# Shaping a nanobody against hemolysin expression modulating protein

The nanobody covered a mostly helical surface of the bacterial hemolysin expression modulating protein. This surface combined a hydrophobic patch with polar and charged surroundings and extended to an acidic tail.

Target sequence: MLKSPKAESNLREVYLLKFRKCSTTETLDKVFERILDKLNDEGGAINEITSLNGAYDHRRAEIYMKKIYDKIPASVWSLIPDDI

Starting nanobody: QVQLQESGGGLVQPGGSLRLSCAASGFYLKRALMSWVRQAPGEGREWVSYINTKRDFTYYADSVKGRFTIARDNVKNTLYLLMDSLKSDDTAVYYCARLQPEFDPSVSIEGLFVWGQGTQVTVSS

Residues are numbered sequentially along each chain, without an antibody scheme. All structures and outcomes here were computed from a structural model and, though plausible, have not been tested by experiment.

At the start, binder residues L33, W47, Y50, L99, I109 and F113 gathered around target I46, I49 and T50. CDR2 reached target E33, L36 and N40, CDR1 met target D82, and CDR3 extended to target S9, R12, K71 and W77. Each design was made from, and compared with, the best one so far, called the parent sequence.

## 1. R55→G + L112→R

Predicted affinity held steady with R55→G + L112→R, and the parent sequence was kept. Glycine in CDR2 gave up a salt bridge to target E33. In CDR3, arginine hydrogen-bonded to target N47 and T50, where leucine had only grazed T50. Elsewhere, binder R31 gained a hydrogen bond to the backbone of target I80, while binder D56 came near the like-charged target E33. Gains and losses may have cancelled.

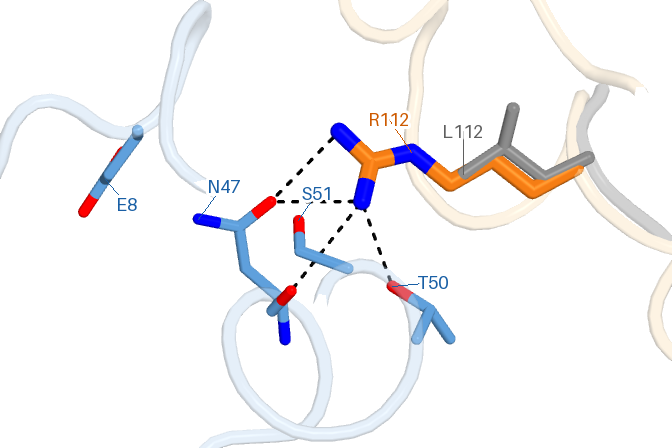
L112→R is shown with the old side chain gray, the new one orange, and target E8, N47, T50 and S51 blue. Here and below, any dashes link polar atoms that lie close in one sampled model; the text follows the consensus of the predictions, so the two can differ.

## 2. R31→Y + P101→W + I109→K

Combining R31→Y + P101→W + I109→K decreased predicted affinity. In the parent sequence, R31 lay against target D82, P101 against target W77, and I109 against target I46, N47 and T50. The variant could not be placed reliably. A lysine charge beside the hydrophobic patch was a plausible cost, but either aromatic replacement could also have contributed.

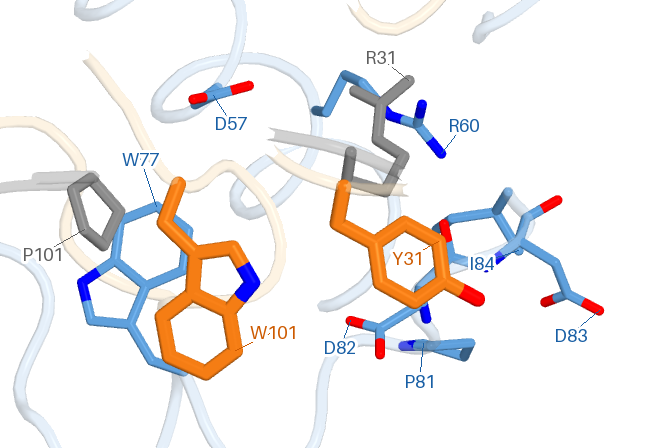
R31→Y + P101→W are overlaid on the parent pose near target R60, W77 and D82.

## 3. Y50→R

The single replacement Y50→R decreased predicted affinity. This CDR2 tyrosine had rested on target I46 and I49, and no dependable binding arrangement emerged with arginine. Two isoleucine side chains offer nothing to balance a positive charge, so the aromatic ring probably suited them better.

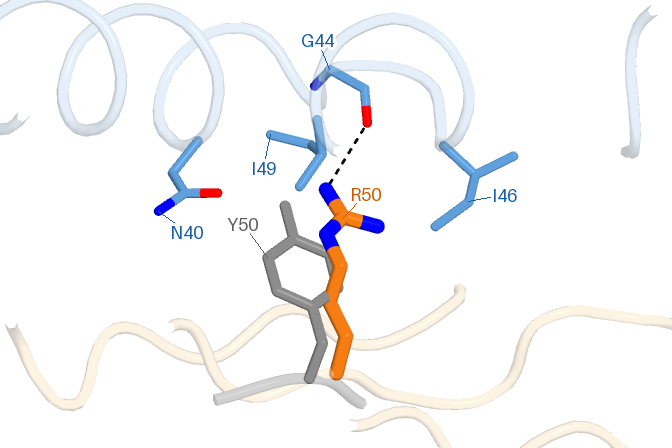
Y50→R is shown with target N40, G44, I46 and I49.

## 4. F57→N + E102→Y

F57→N + E102→Y left predicted affinity about the same and was not carried forward. Binder F57 had touched target L36 and N40, whereas asparagine kept L36 and hydrogen-bonded to target D37. Tyrosine at binder position 102 found no lasting partner, losing glutamate's salt bridge to target R12 and its contacts with target K71 and W77. Those interactions were apparently dispensable or offset by gains elsewhere.

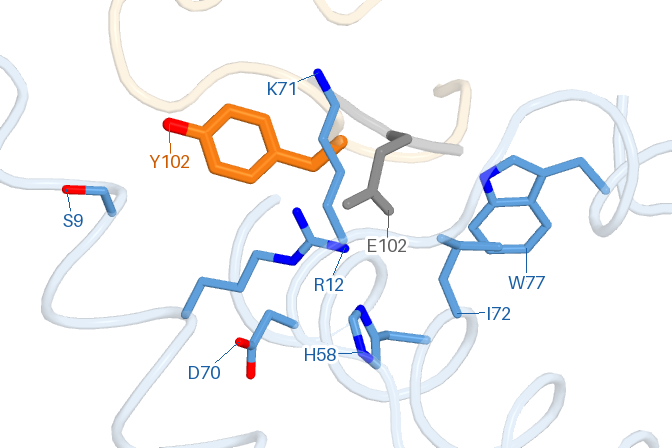
E102→Y appears with target R12, K71 and W77.

## 5. K54→I + S108→P + I109→L

Predicted affinity was essentially unchanged by K54→I + S108→P + I109→L, so the parent sequence stayed. Isoleucine at binder position 54 removed a positive charge near target R60 and settled against target D29, F32, E33 and Y56. Binder position 108 made no steady contact in either form. Binder L109 kept target I46 and T50 but lost N47, and the salt bridge from binder E102 disappeared. New packing in one loop may have balanced losses in another.

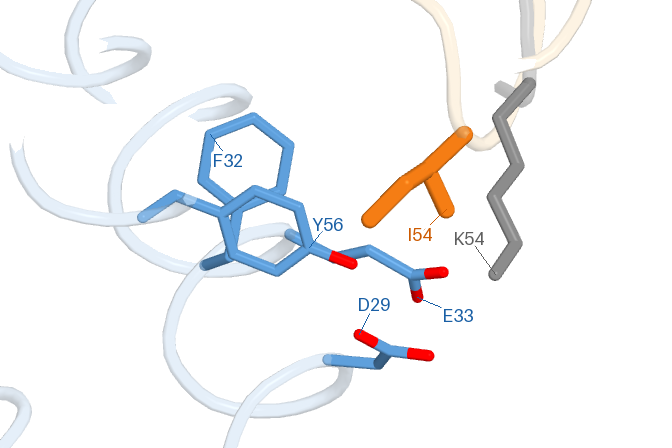
K54→I is shown near target D29, F32, E33 and Y56, with the old binder overlaid on the new pose.

## 6. N52→Y + F57→Y + F113→V

With N52→Y + F57→Y + F113→V, predicted affinity decreased. Binder N52 had only brushed target F32 and N53, F57 had covered target L36 and N40, and F113 had met target I46 and T50. The new pose was too uncertain to interpret. Crowding in CDR2 or reduced coverage by the smaller valine were possible causes, but neither was isolated.

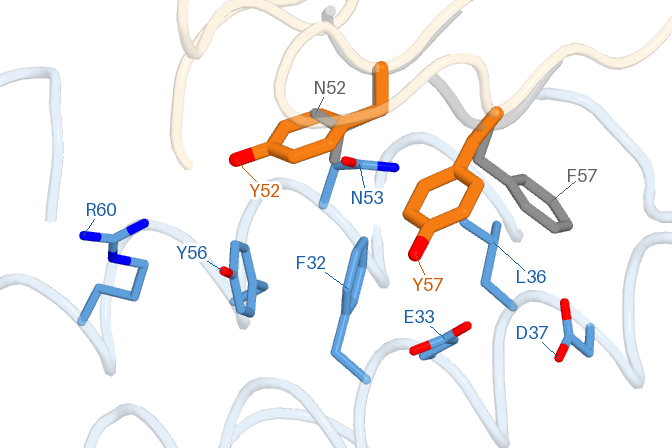
F57→Y + N52→Y are superimposed on the parent pose beside target F32, L36, D37 and N53.

## 7. L33→D + I109→Y + F113→E

Predicted affinity decreased for L33→D + I109→Y + F113→E. All three original side chains had lain on the central patch: L33 on target I49 and N53, and both I109 and F113 on target I46 and T50. The model found no convincing complex. Burying carboxylates against nonpolar groups is costly, which may explain the result, although the bulkier tyrosine could also have mattered.

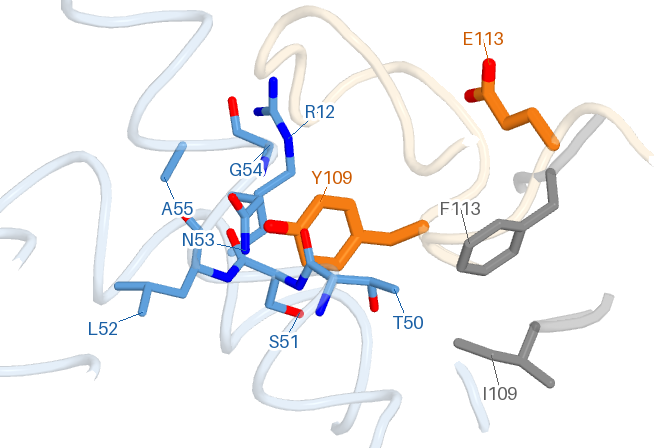
I109→Y + F113→E are laid onto the parent pose near target R12, T50, S51 and G54.

## 8. N52→V

N52→V increased predicted affinity, and this design became the parent sequence. Where asparagine had scarcely reached target F32 and N53, valine nestled against target F32 and L36. Binder L99 also gained contact with target N53, while binder F103 lost target G54.

Valine is close to asparagine in size but has no amide needing hydrogen-bond partners. It probably gave this part of CDR2 a better match to a hydrophobic surface without demanding much more room.

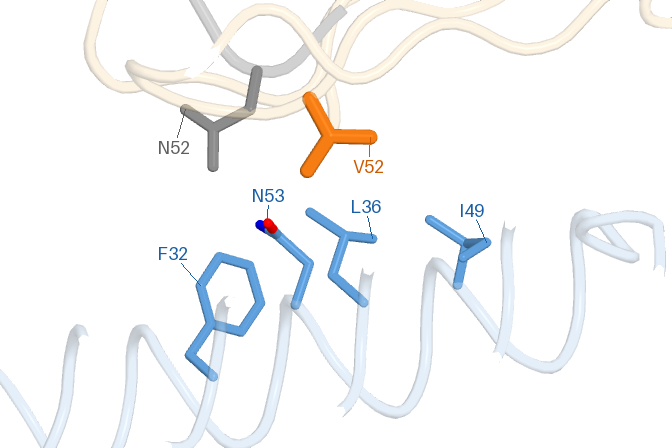
N52→V is shown among target F32, L36, I49 and N53.

## 9. L33→Q

Predicted affinity decreased with L33→Q. Leucine in CDR1 had spanned target I49 and N53, but glutamine retained only N53. Binder Y50 also lost a hydrogen bond to the backbone of target G44, and binder F57 lost touch with target D37. A nonpolar side chain here appeared to cover the patch and help seat neighboring CDR2.

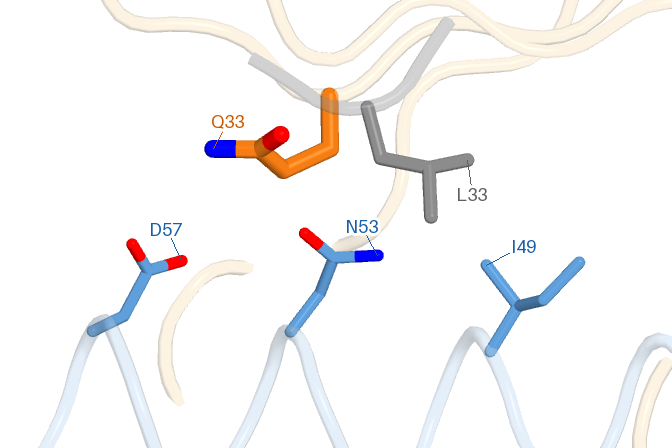
L33→Q appears beside target I49, N53 and D57.

## 10. P105→H

Making P105→H decreased predicted affinity. Proline had sat against target S9, whereas histidine made only glancing contact with target R12. The binder shifted: its Y59 gained target N40, but its Y50 lost the hydrogen bond to target G44 and its L99 left target N53. Proline restricts backbone motion and may have helped hold CDR3 in a suitable shape.

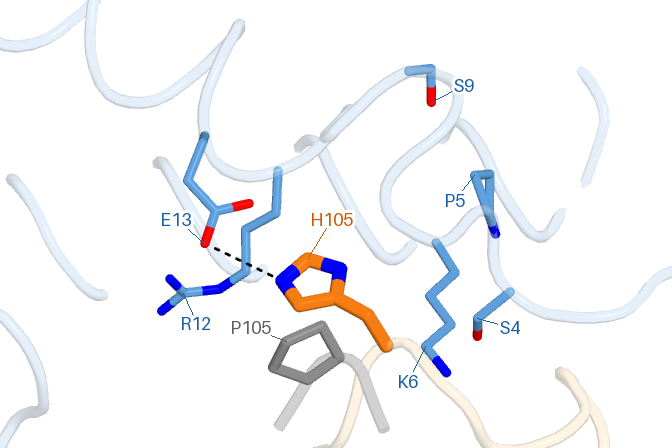
P105→H is shown with target P5, S9 and R12.

## 11. R55→A

R55→A made no appreciable difference to predicted affinity and was not kept. Arginine had formed a salt bridge with target E33, while alanine only skimmed target F32, E33 and L36. As design 1 had suggested, this bridge seemed to contribute little, perhaps because water solvated the separate charges about as well.

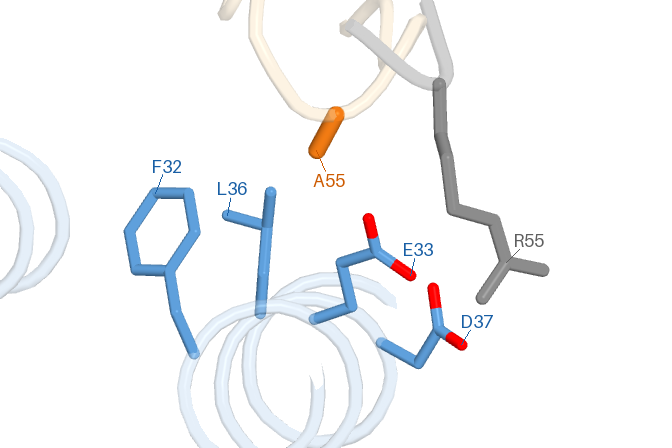
R55→A is shown near target F32, E33, L36 and D37.

## 12. F103→Y + I109→W + L112→Y

F103→Y + I109→W + L112→Y caused a large decrease in predicted affinity. Binder F103 had leaned on target R12, I109 had fitted against target I46, N47 and T50, and L112 had lightly touched T50. No trustworthy pose remained. Enlarging three CDR3 side chains together may have crowded the interface or distorted the loop.

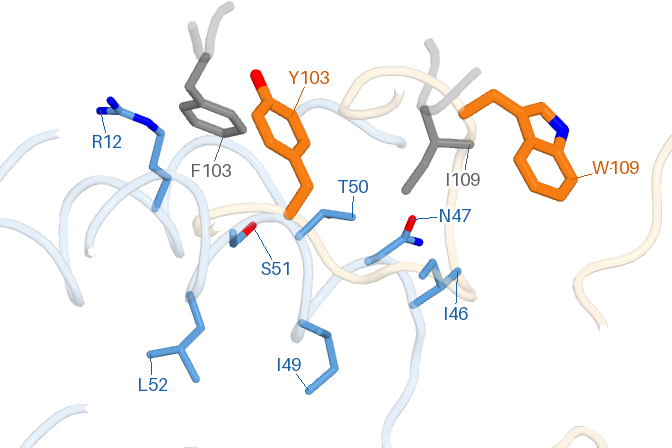
I109→W + F103→Y are overlaid on the parent pose near target R12, I46, N47 and T50.

## 13. F103→Y + P105→N

Predicted affinity decreased sharply with F103→Y + P105→N. The original residues had contacted target R12 and S9, respectively, but the variant's placement was too doubtful to assign new contacts. Losing proline might have loosened CDR3, and the tyrosine hydroxyl might have lacked a partner. F103→Y also featured in design 12, but was never tested alone.

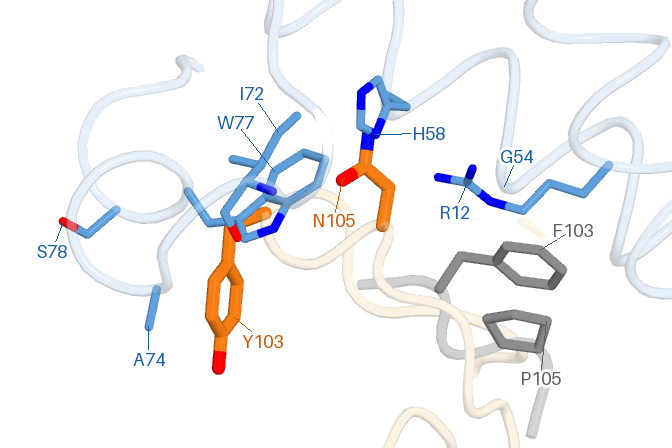
F103→Y + P105→N are superimposed on the parent pose with target R12, G54, H58 and W77.

## 14. Y28→T + T53→N

Y28→T + T53→N produced a large increase in predicted affinity, and both replacements entered the parent sequence. In CDR1, tyrosine's packing against target D82 gave way to a hydrogen bond from the binder backbone. In CDR2, asparagine kept threonine's contact with target F32 and added target L36.

Binder R31 also left target D82, formed a salt bridge with target D29 and lay against target R60, while binder Y59 reached target I49. The benefit may have come partly from this wider adjustment, and neither replacement could be credited alone.

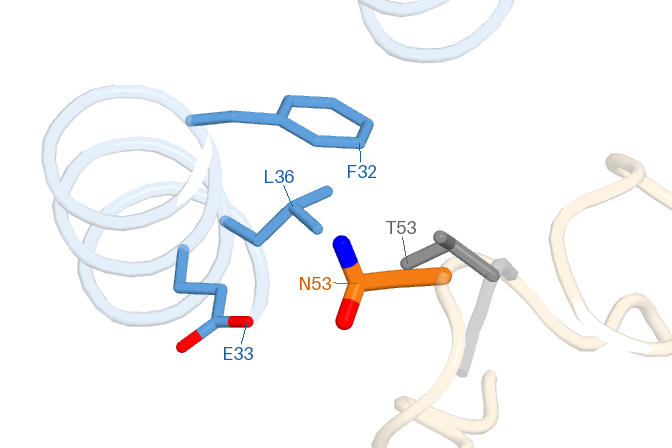
T53→N is shown beside target F32, E33 and L36.

## 15. R31→W + V52→Y + P105→T

After R31→W + V52→Y + P105→T, predicted affinity decreased greatly. Binder R31 had made a salt bridge to target D29 and hydrogen bonds to target Y56 and the backbone of target I84. Tryptophan exchanged these for packing against target D82.

At binder position 52, tyrosine met target F32 and hydrogen-bonded to target N53, replacing valine's contacts with target L36 and I49. The binder's own N53 lost target F32 and L36, while its T105 rested on target S9, which proline had only grazed in this parent. The lost polar network and disturbed CDR2 packing were both plausible causes.

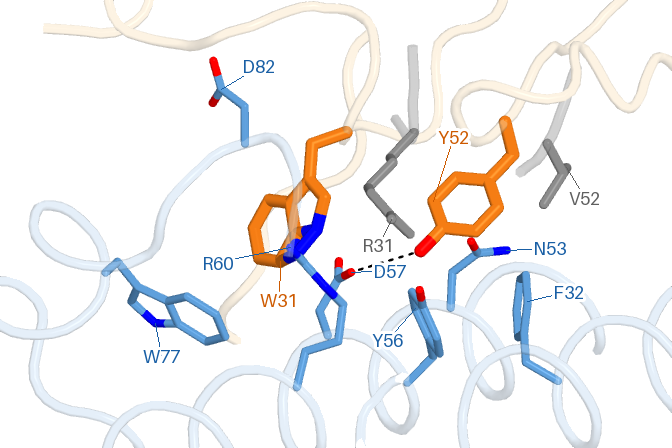
R31→W + V52→Y appear with target F32, N53, Y56, R60 and D82.

## 16. T28→Y + F57→Y + F103→W

Predicted affinity increased with T28→Y + F57→Y + F103→W, and all three were kept. The restored binder Y28 preserved the backbone hydrogen bond to target D82 and added packing against D82 and D83. Binder Y57 retained target E33, L36 and D37, reached target N40, and hydrogen-bonded to D37 and the E33 backbone.

Binder F103 had touched target S9 and R12, whereas the broader tryptophan covered target R12, T50, S51 and G54. Each replacement added plausible interactions, so their individual shares remained unknown.

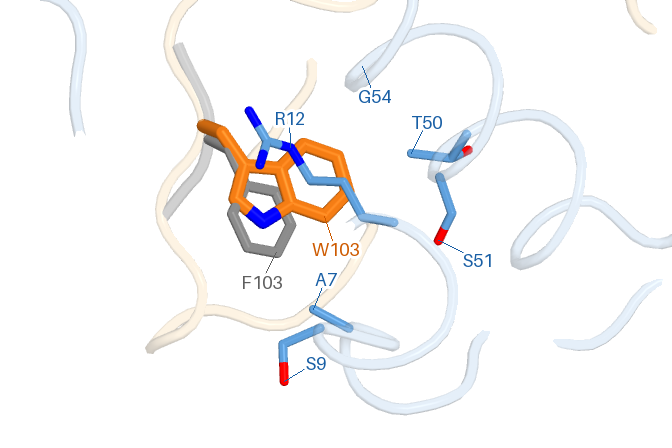
F103→W is shown with target S9, R12, T50, S51 and G54.

## The resulting nanobody

Design 16 was the best overall, with predicted affinity far above the start. It carried N52→V + T53→N + F57→Y + F103→W, position 28 having returned to tyrosine.

Final sequence: QVQLQESGGGLVQPGGSLRLSCAASGFYLKRALMSWVRQAPGEGREWVSYIVNKRDYTYYADSVKGRFTIARDNVKNTLYLLMDSLKSDDTAVYYCARLQPEWDPSVSIEGLFVWGQGTQVTVSS

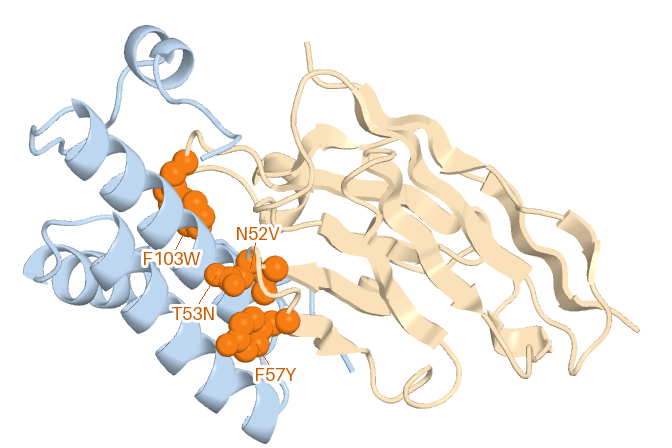
The whole final complex is shown with the target pale blue, the binder pale orange, and side chains that differ from the start as orange spheres.

## What this target wants from a binder

The predictions favored nonpolar and aromatic coverage of target I46, I49 and T50, supplied by binder L33, W47, Y50, L99 and I109. Single replacements supported leucine over glutamine at 33 and tyrosine over arginine at 50.

Along the target helix bearing F32 and L36, the clearest preference was for compact, hydrophobic valine at binder position 52. Binder N53 and Y57 belonged to favorable combinations, the tyrosine offering both packing and hydrogen bonds. Farther out, the favored design placed binder R31 by target D29, binder Y28 on the acidic tail, and binder W103 across target R12 and G54. The salt bridges from binder R55 and, less certainly, E102 appeared optional.

The predictions argued against polar or charged replacements at binder positions 33 and 50, and against replacing P105. Tyrosine at binder position 52 or 103, aromatics at 31, and lysine or large aromatics at 109 appeared only in unfavorable combinations, so they warranted caution without being individually shown to cause harm.